Student: The target is thiol peroxidase from the Terrabacteria group, with this sequence: MAQITFKQEPITLLGSQVKTGETAPEFTLLDNDLNEVNLSTYDGQKKLISVVPSIDTGVCDQQTRKFNEEASQEDGVVLTVSVDLPFAQKRWCASNGLDNVITLSDHKDLSFGKNYGVVMEELRLLARSVFVLDKNNKVVYSEIVSEGTDFPDFESALEAYRNI

The starting binder is: GKFDLRGKRVRRETLDAFFAFIHREFMKANRGDIRRAAELAKEVYEVGKYSRIEDPRLRREVEEFYREMLKYLRKFFGEEFERAFREVMRQ

All structures and binding outcomes here come from prediction rather than measurement. How does M27→R affect the binder's recognition of the target?

Tutor: Predicted recognition looks essentially the same. M27, on the binder's first helix, rests against the target's V83, D84 and L125. Arginine keeps V83 and L125 and forms a salt bridge with D84, so its long stem may stand in for methionine. The working design keeps M27.

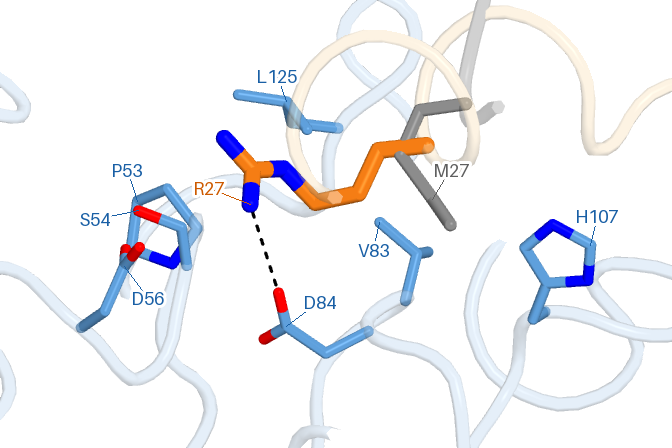
M27→R near target V83, D84 and L125, with the old side chain gray, the new one orange and target residues blue. These views use one predicted model apiece and draw its polar contacts as dashes; a bond that most other predictions lack is treated as absent in the text.

Student: Is the K28→L candidate a poorer binder than the working design?

Tutor: No, it is predicted to be equivalent. The backbone hydrogen bond between binder K28 and target R124 gives way to a glancing contact with target L123 and R124. That bond seems dispensable, but leucine offers no advantage and is not kept.

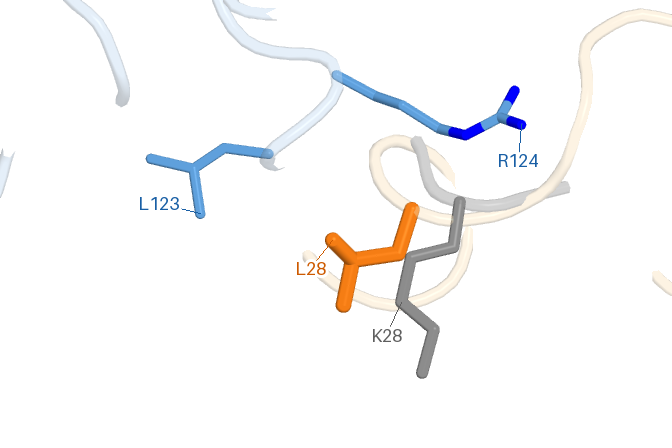
K28→L beside target L123 and R124.

Student: Is R31→W expected to increase affinity?

Tutor: No, no change is expected. R31 lies against the target's H107, K108 and L110. Tryptophan keeps H107 and L110 and trades K108 for V83 and R124. These loops appear to accept either large side chain, and R31 stays.

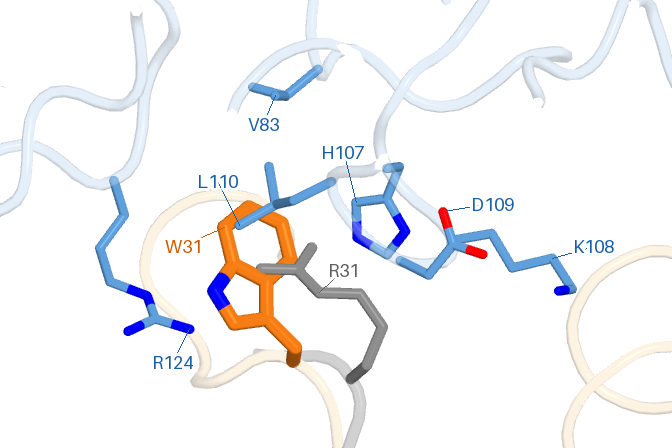
R31→W among target V83, H107, K108, L110 and R124.

Student: How does F65→Y fare against the working design?

Tutor: It fares better in the prediction and is carried forward. F65, on the binder's third helix, meets F87 on a target helix, while tyrosine reaches R91 as well. Its hydroxyl may suit this boundary between an aromatic ring and a charged side chain. Elsewhere, binder F26 gains contact with F87 and binder E64 forms a salt bridge with target K90, although binder R31 comes near the like-charged target R124.

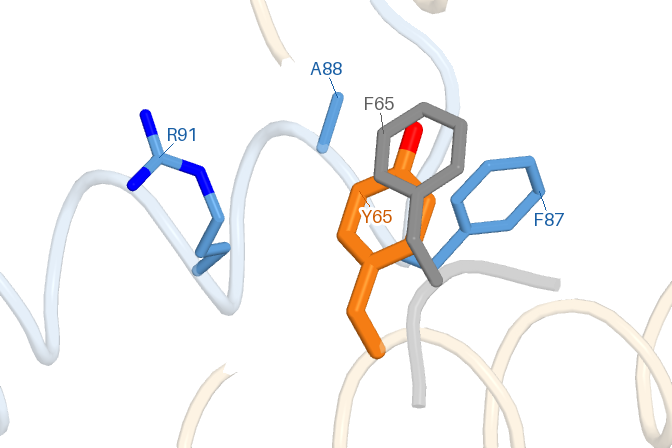
F65→Y with target F87, A88 and R91.

Student: Is binding worse or better with F19→D?

Tutor: Worse, by prediction, so F19 stays. Its ring, on the first helix, lies against target R91, and aspartate replaces that contact with a salt bridge. The binder also loses hydrogen bonds from H23 to target D84 and from R31 to the backbone of target H107. A broad ring along the arginine is probably worth more here than an opposite charge.

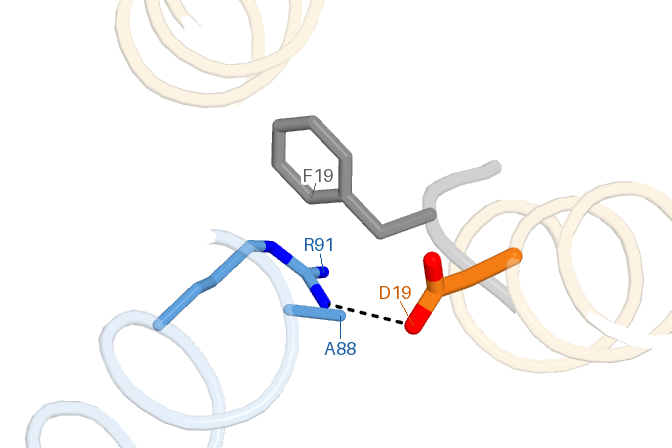
F19→D next to target A88 and R91.

Student: What does H23→Y do to recognition?

Tutor: Predicted recognition suffers greatly. Binder H23 sits against target D84 and A88 and hydrogen-bonds to D84. Tyrosine bonds to both D84 and target S54, but leaves A88. Those contacts alone don't explain so large a drop, though the longer ring may fit this spot poorly. H23 stays.

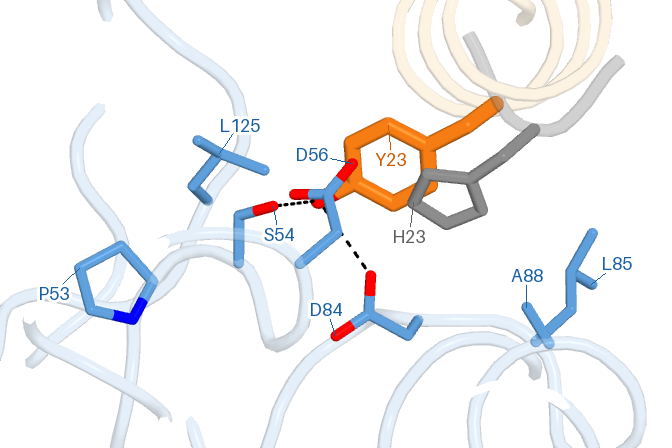
H23→Y among target S54, D84, L85 and A88.

Student: Is the Y72→V candidate a poorer binder than the working design?

Tutor: Yes, it is modelled as poorer and is set aside. Y72, on the third helix, spans the target's L34, L85, P86 and F87. Valine no longer reaches L85, and binder K71 loses contact with L34. Binder F76 picks up L85, but that apparently cannot make up for a short side chain on a wide hydrophobic patch.

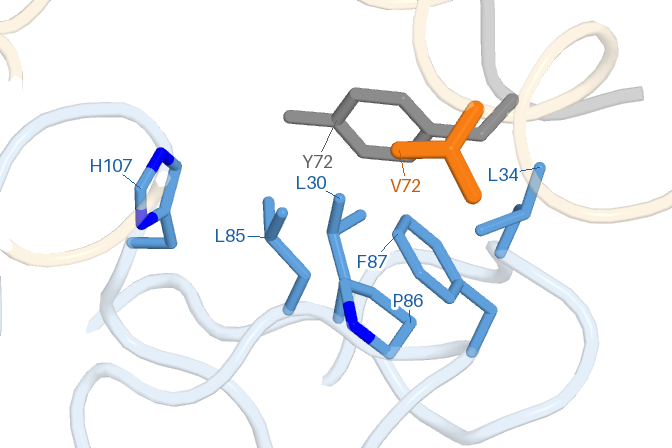
Y72→V facing target L34, L85, P86 and F87.

Student: Is M69→F expected to increase affinity?

Tutor: No, a decrease is expected, and M69 stays. Both side chains touch target F87 from the third helix, but the surroundings change. Binder F26 loses F87, binder Y65 loses target R91, and the salt bridge from binder E64 to target K90 breaks. A rigid ring may crowd neighbours that flexible methionine accommodates.

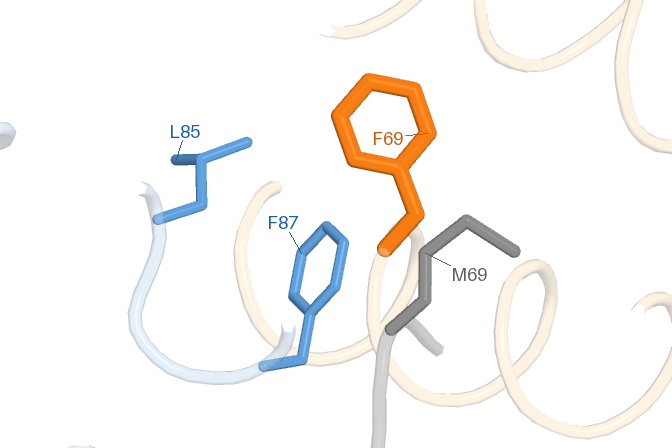
M69→F beside target L85 and F87.

Student: How does Y65→I compare with the working design?

Tutor: It is predicted to fare worse, so Y65 remains. Isoleucine still touches target F87 and R91, but binder F26 loses F87 and binder E64 loses its bridge to target K90. Both contacts arrive with tyrosine, which suggests that a shorter, branched side chain supports the surrounding interface less well.

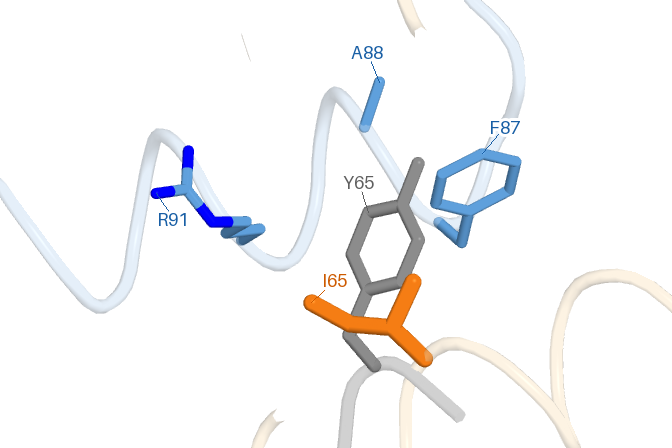
Y65→I with target F87, A88 and R91.

Student: Is binding worse or better with M27→F?

Tutor: Worse, as computed. In the working design, M27 touches target V83, D84 and H107, whereas phenylalanine misses H107. Given that arginine is tolerated here, a long, flexible chain may fit between these loops better than a ring does. M27 is retained.

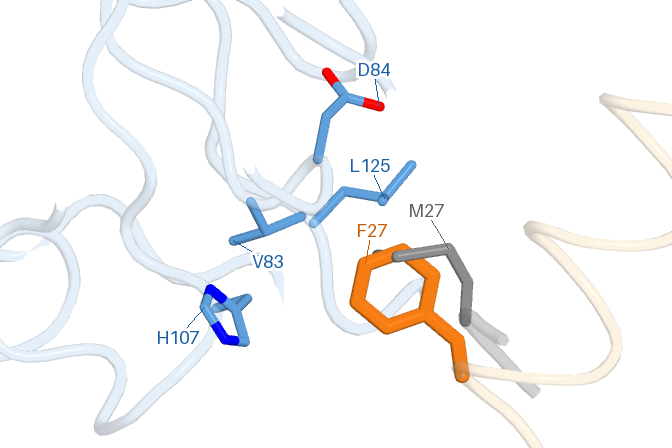
M27→F near target V83, D84 and H107.

Student: What effect does E68→S have on recognition?

Tutor: Predicted recognition improves, and S68 joins the working design. E68, on the third helix, forms a salt bridge with target K90, while serine only grazes target L34 and F87. The bridges from binder E61 to target R91 and from binder E64 to K90 also go, so the contacts don't explain the gain. Possibly a small, neutral residue is easier to seat beside hydrophobic F87.

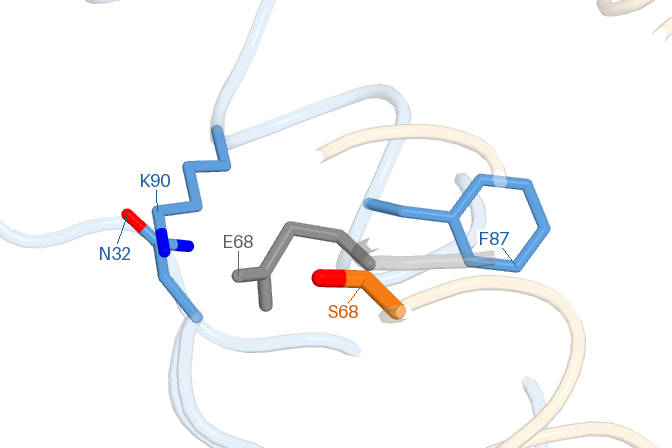
E68→S near target N32, F87 and K90.

Student: Does N30→L make a poorer binder than the working design?

Tutor: No, it is predicted to make a better one, and it is kept. Binder N30, on the first helix, only brushes target R124. Leucine settles against target L85 and H107, plausibly giving them a better nonpolar partner. Binder H23 and M27 also gain contact with L85, while H23 gives up its hydrogen bond to target D84 and M27 leaves target V83 and D84.

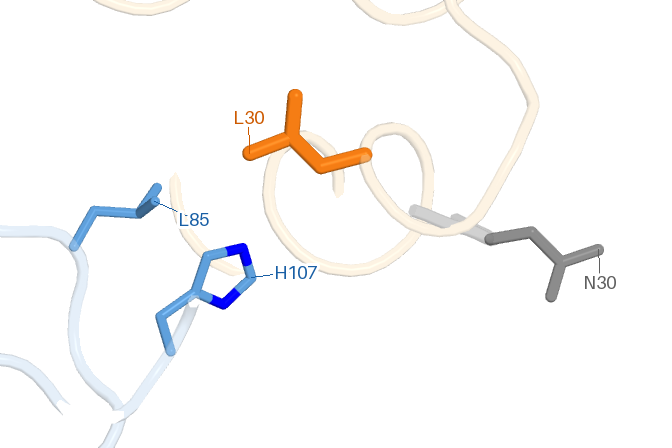
N30→L by target L85 and H107, with the old binder laid onto the new pose.

Student: Is F26→T expected to increase affinity?

Tutor: Yes, an increase is expected, and T26 is carried forward. F26 touches target L85 and F87, while threonine keeps only L85. Meanwhile binder H23 regains its bond to target D84, binder M27 returns to target V83, and binder D16 gains a hydrogen bond to target S95. The smaller residue may let the first helix sit more comfortably along the target.

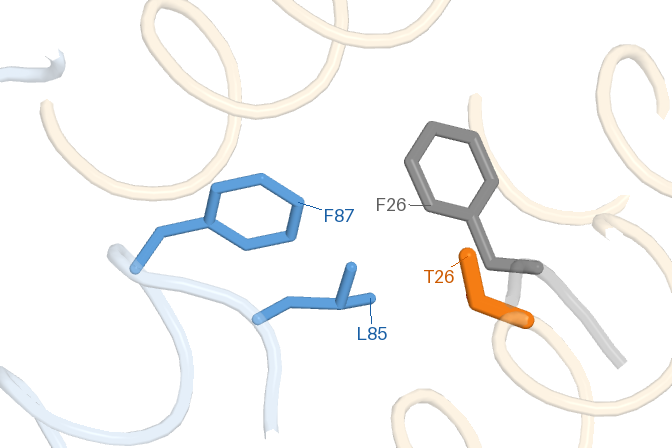
F26→T beside target L85 and F87.

Student: How does Y65→F fare in this setting?

Tutor: It fares worse in the prediction, so Y65 stays. Either ring contacts target F87 and R91, but with phenylalanine, binder H23 swaps its hydrogen bond to target D84 for one to the backbone of target L85. The hydroxyl's benefit may therefore be indirect, and it shows in both settings where these rings are compared.

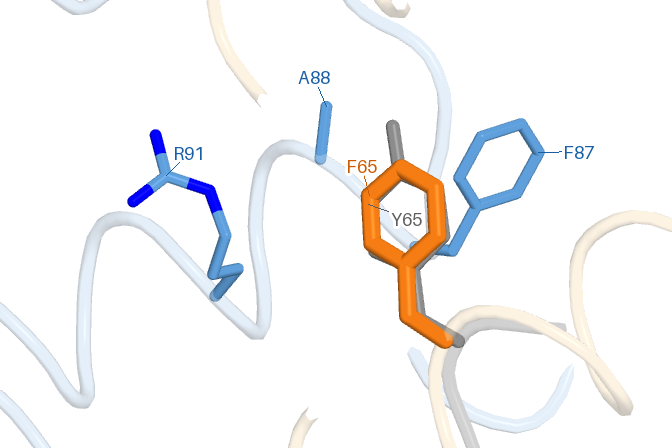
Y65→F with target F87, A88 and R91.

Student: Is binding worse or better with E64→F?

Tutor: Neither; predicted binding is unchanged. The salt bridge from binder E64 to target K90 becomes a ring lying against that lysine. The new contact may offset the loss, or the bridge may contribute little. The working design keeps E64.

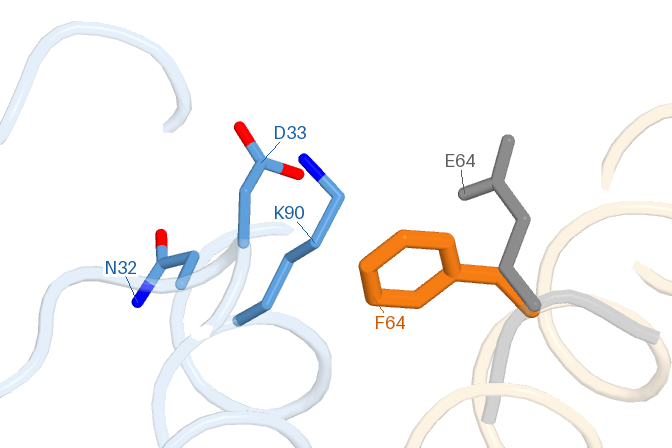
E64→F near target N32, D33 and K90.

Student: How does V62→A affect recognition?

Tutor: It looks essentially the same in the model. Neither residue makes a lasting contact with the target from this third-helix position. Binder E64 loses its bridge to target K90, another sign that this pairing is optional. V62 stays.

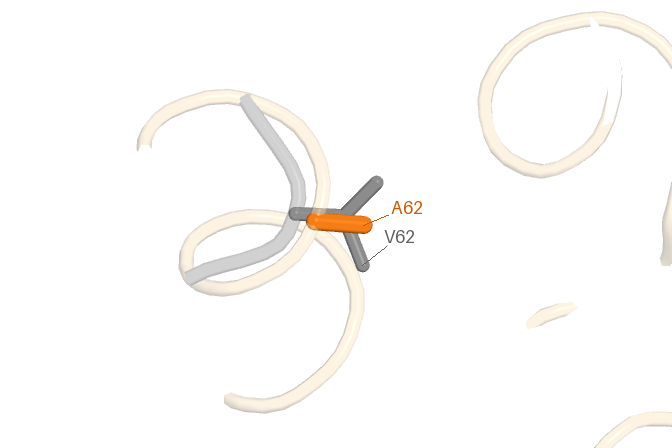
V62→A, with no target residue close enough to be drawn.

Student: Is the Y72→I candidate a poorer binder than the working design?

Tutor: Yes, it is predicted to be far poorer, and Y72 remains. Here the tyrosine touches the target's L30, L34, L85, F87 and H107, and hydrogen-bonds to H107 and the backbone of target K108. Isoleucine gains target P86 but loses those bonds, along with target L30 and L85. Like valine, it seems too short to cover the patch, and it has no polar tip.

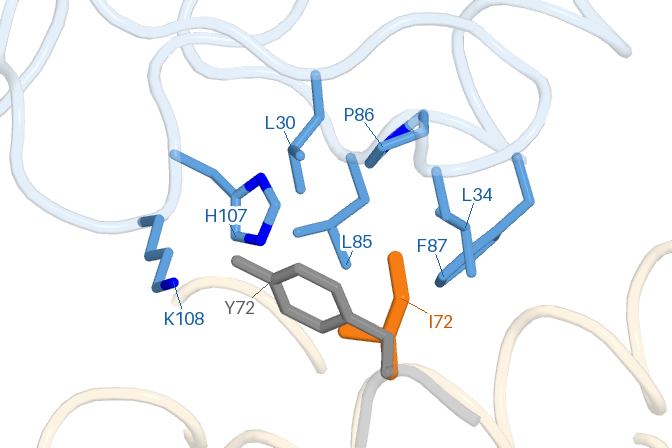
Y72→I among target L30, L34, L85, P86, F87, H107 and K108.

Student: Which design is best overall?

Tutor: The one carrying F26→T + N30→L + F65→Y + E68→S. It is predicted to bind far better than the start, and its interface is modelled with confidence. Its sequence is: GKFDLRGKRVRRETLDAFFAFIHRETMKALRGDIRRAAELAKEVYEVGKYSRIEDPRLRREVEEYYRSMLKYLRKFFGEEFERAFREVMRQ

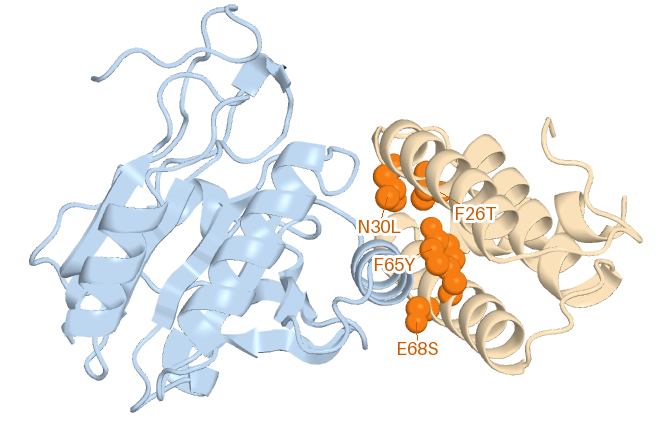
The whole final complex, with the target pale blue, the binder pale orange and side chains that differ from the start as orange spheres.

Student: What does this target want from a binder?

Tutor: The predictions favor two helices covering the target's L85 and F87, with hydrogen bonds to nearby D84 and H107. The most sensitive binder positions tried are 72 and 23. Tyrosine at 72 combines broad hydrophobic contact with hydrogen bonding, and histidine at 23 fits beside target D84 and A88. Along target R91, the preference is for phenylalanine at binder position 19 and tyrosine at 65.

Around these, the predictions favor flexible methionines at binder positions 27 and 69, leucine at 30, and small, neutral residues at 26 and 68, namely threonine and serine. Positions 28, 31, 62 and 64 tolerate the mutations tried.

They disfavor short, branched side chains at 72, tyrosine at 23, phenylalanine at 27 or 69, isoleucine or phenylalanine at 65, and aspartate at 19. A salt bridge alone is a poor guide, since adding one at 19 or 27 brings no predicted gain, while the serine that removes one at 68 helps. On this surface, the predictions appear to favor side chains of the right size and shape over added charge pairs.